Fitting a nanobody to a flavin reductase

A glutamate sits on a helix of the flavin reductase from Krasilnikovia cinnamomea, its negative charge right beside a patch of aromatic side chains. That patch is the site for the nanobody followed here. Every structure and every effect on binding described below is computed, not measured.

The target sequence, which may be one domain of the protein: MTASSPDEHVGQRPTWLCRACAQPWPCPDARRELLQEFQGFTSVLTIYLSAQMCEAIQDFALHHDAPPPNLYQRFLGWVRSPESGEEPSA

The starting nanobody: QVQLVESGGGSVQAGGSLRLSCAASGSISSFYAVGWFRQAPGKEREGVAALLTGSGIAYYADSVKGRFTVSLDNAKNTVYLQMNSLKPEDTALYYCAATARERIFPFGERYIDYWGQGTQVTVSA

Co-folded model of the target and the binder:
């Protein structure tokens, strides 16, 4: 599996909706995949997600949309609690 | 077909050091990332350290950060893992791994293209 597929749960800019399921990214499936891929590398995952959140904030500002509430919880709040991606904020 | 051959495993007392080597039959700089996994008895194989060959950025599992160092010698076509301050929980079969896949975190097990046969590291209390 070398090429990206439409089933891949990645955030699409500038909306930050998941390409595969259209839920706010990181969607529940993306969260599980990220925890599996970064298993044991939690500090690296946190840095990556912080960068993604910063990009999302910039995208929302450029579109004059009110940013969704609780972006920290959406992007980072679930990393320490490896519970499934229950409900992403916004 | 690239072959990866590990060496340098052995037995050591806790607090000791070992250096693992991984010689590649093809150019190791042609991969996007190289590094090390390990598998302890009864556990799943887990990533230990990864090195991006182009940038030289290294990533470490939280459990080994500050104790292990991954490096690459392009002239010798060899990847190293320097393991210091070893603990009994570091006992495992250590695998060299390489991927050509350009991903944000390229060292997920399912994205590894080439594996070595493994070298045993045993750390006694």
């Amino acid at each position: 599996m070398t090429a990206s597929s439409p089933d891949e749960h990645v955030g699409q800019r500038p909306t930050w909706l998941c390409r595969a399921c259209a839920q706010p990214w990181p969607c529940p499936d993306a969260r599980r995949e990220l925890l599996q891929e970064f298993q044991g590398f939690t500090s690296v995952l946190t840095i990556y997600l912080s960068a993604q959140m910063c990009e999302a904030i910039q995208d929302f500002a450029l579109h004059h949309d009110a940013p969704p509430p609780n972006l920290y919880q959406r992007f980072l709040g679930w990393v320490r609690s490896p519970e499934s991606g229950e409900e992403p904020s916004a | 077909q690239v072959q990866l051959v590990e060496s340098g495993g052995g037995s050591v007392q806790a607090g000791g050091s070992l250096r693992l080597s991984c010689a590649a039959s093809g150019s190791i700089s042609s991969f996007y990332a190289v590094g090390w996994f390990r598998q302890a008895p009864g556990k799943e194989r887990e990533g230990v350290a990864a090195l991006l060959t182009g940038s030289g950025i290294a990533y470490y599992a939280d459990s080994v950060k500050g104790r292990f160092t991954v490096s690459l010698d392009n002239a010798k076509n060899t990847v190293y893992l320097q393991m210091n301050s070893l603990k009994p929980e570091d006992t495992a079969l250590y695998y060299c791994a390489a991927t050509a896949r350009e991903r944000i975190f390229p060292f997920g097990e399912r994205y590894i293209d080439y594996w070595g046969q493994g070298t045993q590291v045993t750390v006694s209390a």

Numbering runs sequentially along each chain, without an antibody scheme. At the start, the binder's Tyr59 in CDR2 rests on the target's Phe41 and Val44. Framework residues Ala61 and Asp62 also meet Phe41, and Asp62 hydrogen bonds to the target's Gly40, Thr42 and Ser43. In CDR3, Ile104 lies against the target's Tyr48, Phe105 sits in the aromatic patch, and Arg110 and Tyr111 meet the glutamate, Glu37. Each design makes a replacement in the parent sequence, the best one so far, and is compared with it.

Y59F weakens predicted binding. The binder's Tyr59 packs against the target's Phe41 and Val44, while the phenylalanine version cannot be placed reliably on the target. Only a hydroxyl is lost, and since no hydrogen bond to the target is seen for it, the contacts leave this result unexplained.

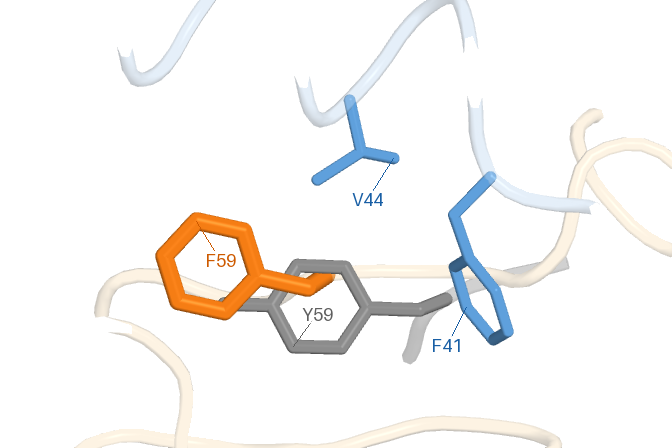
Y59F, with the old side chain in gray, the new one in orange and the target's Phe41 and Val44 in blue. The close-ups each come from a single predicted structure, whose polar contacts are dashed; the text follows the consensus of the predictions, so the two can differ.

With F105P, predicted binding is weaker. In the parent sequence, the Phe105 ring touches the target's Glu37, Phe38, Phe41 and Val44, and with proline there is no dependable model of the complex. Proline probably cannot cover that surface, and it also restricts the CDR3 backbone.

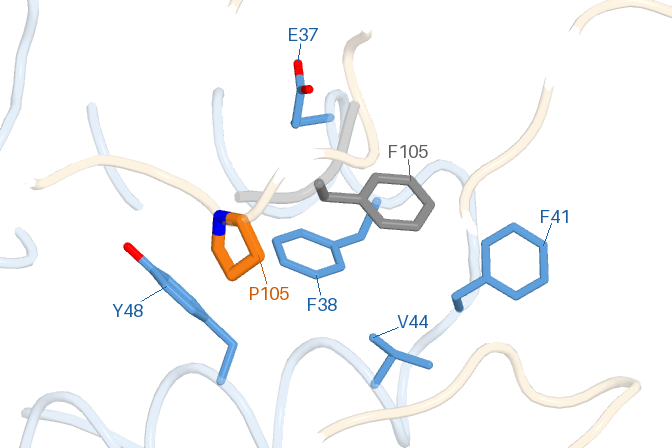
F105P beside the target's Glu37, Phe38, Phe41 and Val44.

T99V gives weaker predicted binding. The binder's Thr99, in CDR3, has no lasting contact with the target, yet valine leaves the binding position uncertain. Swapping a hydroxyl for a methyl might disturb the loop's shape, but the interface offers no direct explanation.

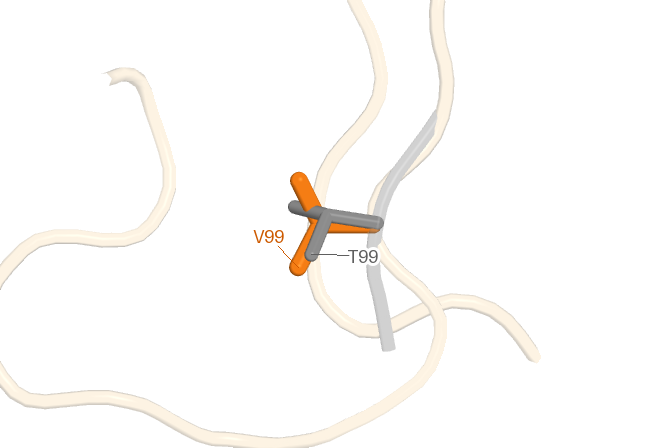
T99V laid onto the parent's pose, with no target residue near enough to draw.

For F105L, the prediction is weaker binding. Leucine keeps the position hydrophobic, but no convincing complex emerges. The target's Phe38 and Phe41 may need a flat ring against them, which a branched side chain cannot supply.

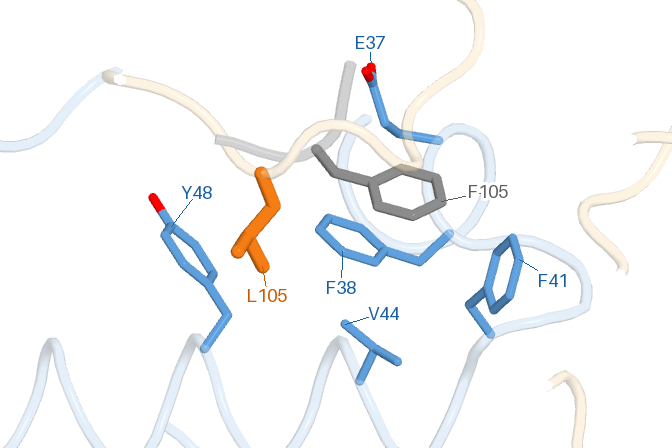
F105L with the target's Glu37, Phe38, Phe41 and Val44.

I104Y makes predicted binding stronger. The binder's isoleucine packs only on the target's Tyr48, whereas tyrosine reaches Phe38 as well, plausibly because its longer, flatter side chain can span the two rings. Next door, the binder's Arg103 gains a salt bridge to Glu37, so part of the benefit may be indirect. This design becomes the parent sequence.

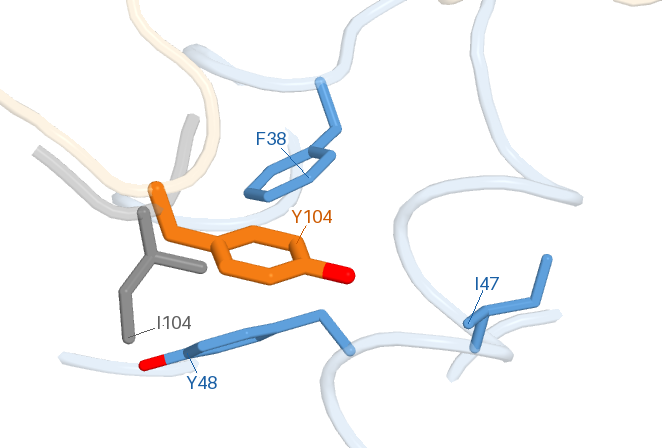
I104Y near the target's Phe38, Ile47 and Tyr48.

R110W makes predicted binding much weaker. The binder's Arg110 forms a salt bridge with the target's Glu37, and with tryptophan the nanobody finds no clear placement. In this parent sequence, a neutral ring apparently cannot make up for the lost charge pair.

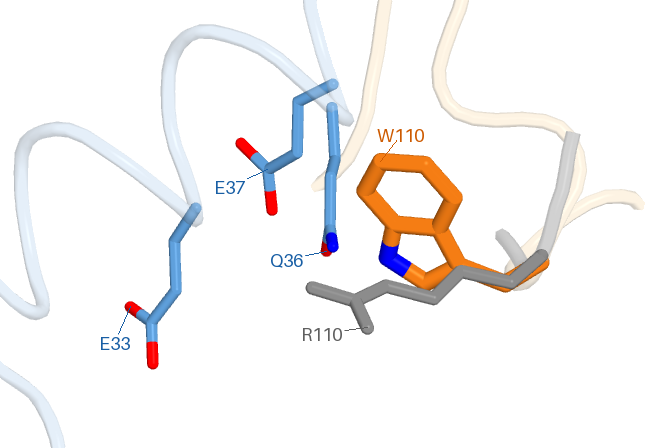
R110W laid onto the parent's pose, with the target's Glu33, Gln36 and Glu37.

With Y111K, predicted binding falls sharply. The binder's Tyr111 now both packs against Glu37 and hydrogen bonds to it, while the lysine design has no trustworthy bound structure. A positive charge looks a natural partner for glutamate, but a flexible chain probably cannot replace a ring that holds its hydroxyl in position.

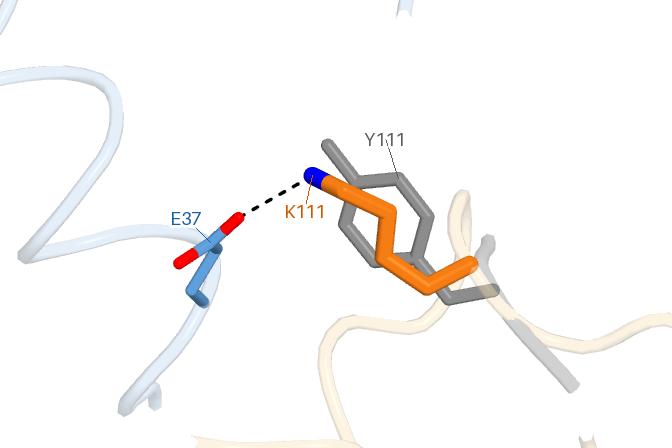
Y111K next to the target's Glu37.

Y111R is also predicted to bind far more weakly. Arginine can donate hydrogen bonds and has a flat tip, yet the complex is again unresolved. Together with the lysine result, this suggests that the fit of Tyr111 against Glu37 matters more than extra charge.

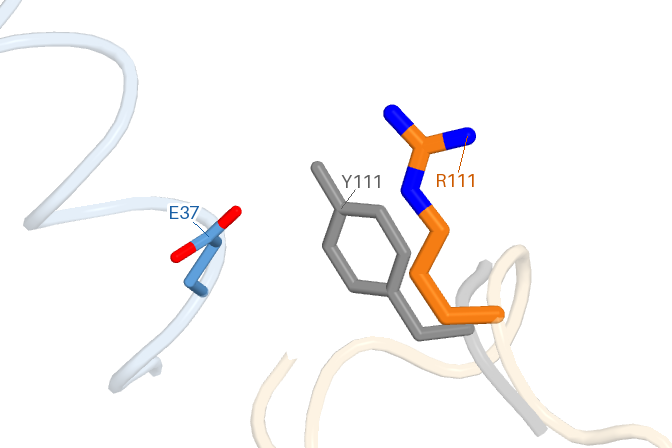
Y111R laid onto the parent's pose beside the target's Glu37.

R103F brings much weaker predicted binding. In the current parent sequence, Arg103 makes salt bridges to both Glu37 and Glu8, which lies in a target loop. Phenylalanine can make neither, and its design lacks a credible binding position. A hydrophobic ring seems poorly suited to such acidic surroundings.

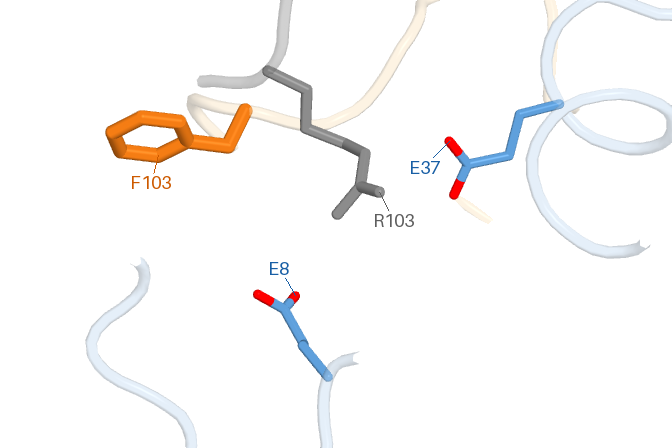
R103F laid onto the parent's pose, with the target's Glu8 and Glu37.

For R103N, predicted binding is again far weaker. Asparagine is polar but short and neutral, and no reliable complex forms in the model. Linking the target's Glu8 and Glu37 likely takes the reach and charge of arginine.

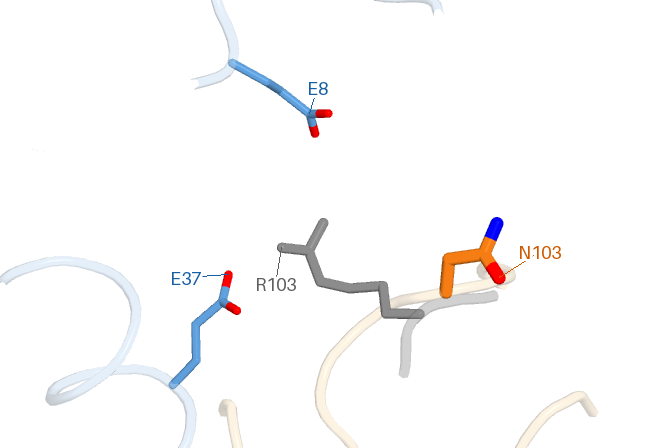
R103N laid onto the parent's pose, with the target's Glu8 and Glu37.

Y104N weakens predicted binding. The binder gives up the ring that lies on the target's Phe38 and Tyr48, and its placement becomes doubtful. A small amide presumably offers too little surface to these aromatic neighbors.

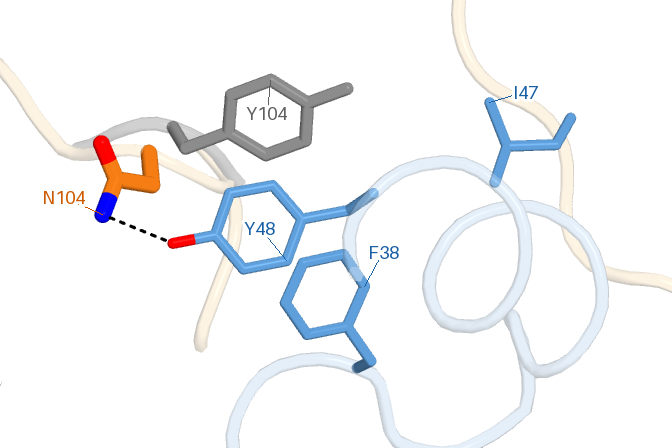
Y104N near the target's Phe38, Ile47 and Tyr48.

R110Y leaves predicted binding much weaker. Tyrosine could in principle hydrogen bond to Glu37, but the design yields no dependable complex. As with tryptophan, the likely cost is the salt bridge that Arg110 makes in this parent sequence.

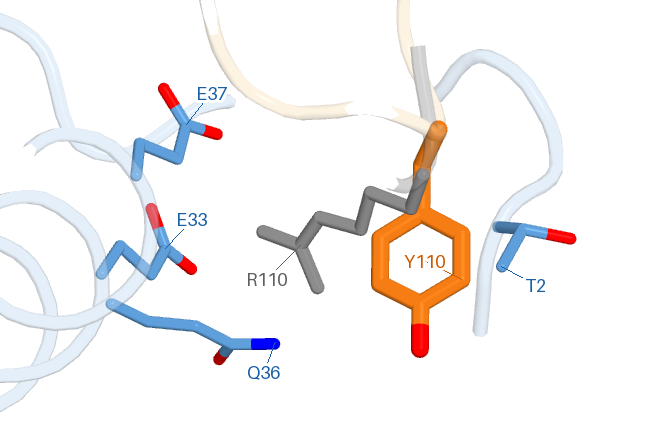
R110Y with the target's Glu33, Gln36 and Glu37.

With F105Y, predicted binding is far weaker. The binder's Phe105 is nestled against the target's Glu37, Phe38 and Phe41, and adding just a hydroxyl leaves the bound arrangement uncertain. There may be no room for it, or no partner to repay burying it. Alongside proline and leucine, this points to a close fit for an unadorned ring.

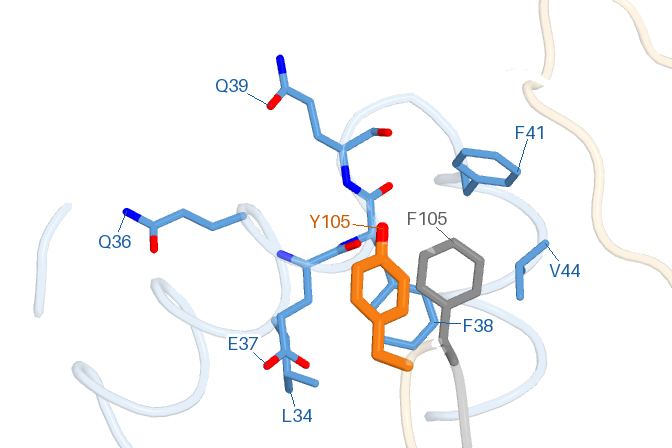
F105Y laid onto the parent's pose among target residues including Glu37, Phe38 and Phe41.

Y104L produces much weaker predicted binding. Leucine replaces the ring that spans the target's Phe38 and Tyr48, and the nanobody cannot be positioned with confidence. Hydrophobicity alone appears insufficient, though the contacts do not say why the loss exceeds that with asparagine.

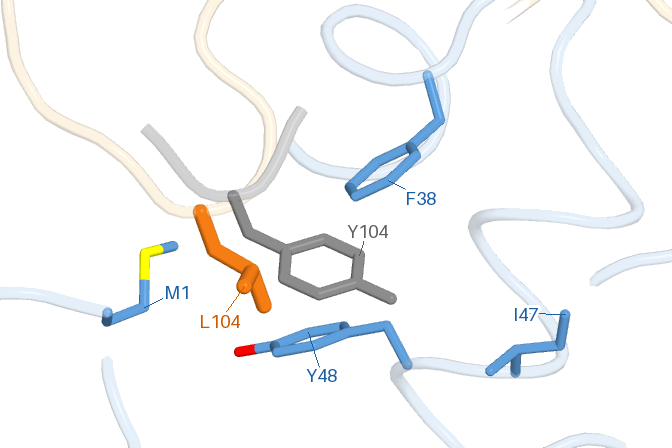
Y104L near the target's Phe38, Ile47 and Tyr48.

G108A strengthens predicted binding. The binder's Gly108 only grazes Glu37, while alanine packs against it. The added methyl probably fills a small gap, and alanine may also steady CDR3 by allowing fewer backbone shapes. The replacement joins Tyr104 in the parent sequence.

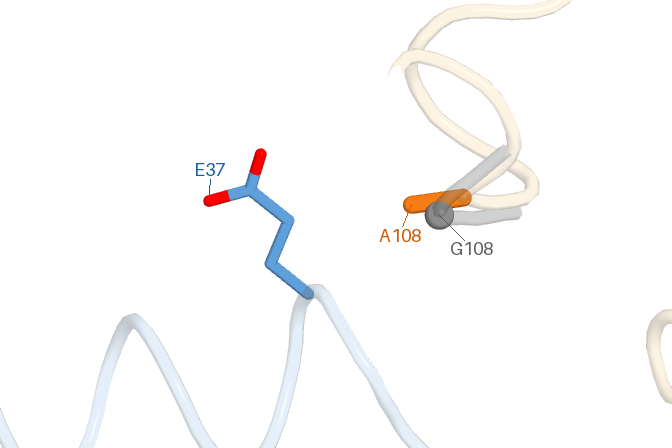
G108A beside the target's Glu37.

R110W, now made alongside Ala108, gives stronger predicted binding. In this parent sequence, Arg110 no longer has its salt bridge and merely brushes the target's Glu33, Gln36 and Glu37. Tryptophan instead lays its broad ring against Gln36 and Glu37. The earlier R110W design differs only at position 108, so the effect depends on that neighbor: with alanine present, there is seemingly little to lose by removing the arginine and useful packing to gain. Trp110 is carried forward.

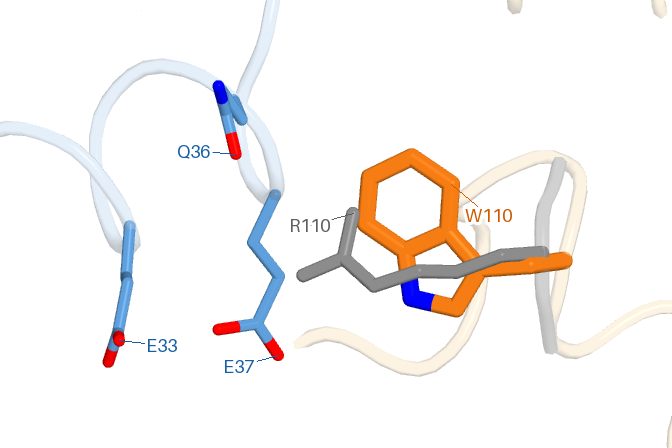
R110W in the Ala108 parent sequence, with the target's Glu33, Gln36 and Glu37.

Y104I weakens predicted binding. The restored isoleucine still packs on the target's Tyr48 but loses Phe38. This mirrors I104Y and supports the idea that reaching both rings is what makes tyrosine valuable. The parent sequence keeps Tyr104.

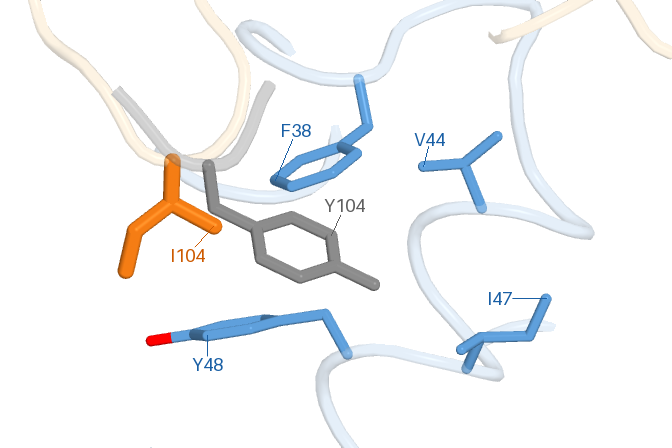
Y104I with the target's Phe38, Val44, Ile47 and Tyr48.

The best design overall carries I104Y/G108A/R110W, all in CDR3. Its predicted binding is much stronger than that of the starting nanobody, and its interface is modelled with confidence.

The final sequence: QVQLVESGGGSVQAGGSLRLSCAASGSISSFYAVGWFRQAPGKEREGVAALLTGSGIAYYADSVKGRFTVSLDNAKNTVYLQMNSLKPEDTALYYCAATARERYFPFAEWYIDYWGQGTQVTVSA

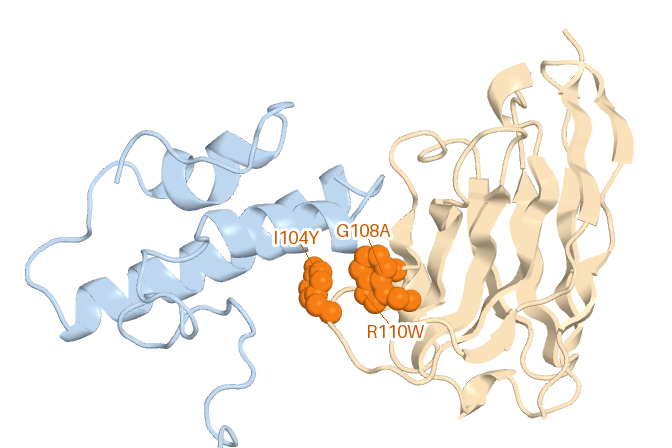
The whole final complex, with the target in pale blue, the binder in pale orange and the side chains changed from the start as orange spheres.

On the target's aromatic patch, the predictions favor rings: tyrosine at binder position 104 to span Phe38 and Tyr48, phenylalanine at 105 against Phe38 and Phe41, and tyrosine at 59 over Phe41 and Val44. Framework residues Ala61 and Asp62 complete the contact with Phe41, with Asp62 hydrogen bonding along the target's Gly40 to Ser43, though neither binder position was varied.

Around the target's Glu37, the predictions favor a mix of charge and close packing. Arg103 pairs with it and with Glu8, Tyr111 supplies a ring and a hydrogen bond, and Ala108 fits against it. Tryptophan at 110 adds packing on Gln36 and Glu37 when Ala108 is present, while with Gly108 arginine is preferred.

The same predictions argue against non-aromatic side chains at 104 or 105, neutral ones at 103, and lysine or arginine at 111. They also disfavor changes that look small: adding a hydroxyl to Phe105, or removing one from Tyr59 or Thr99.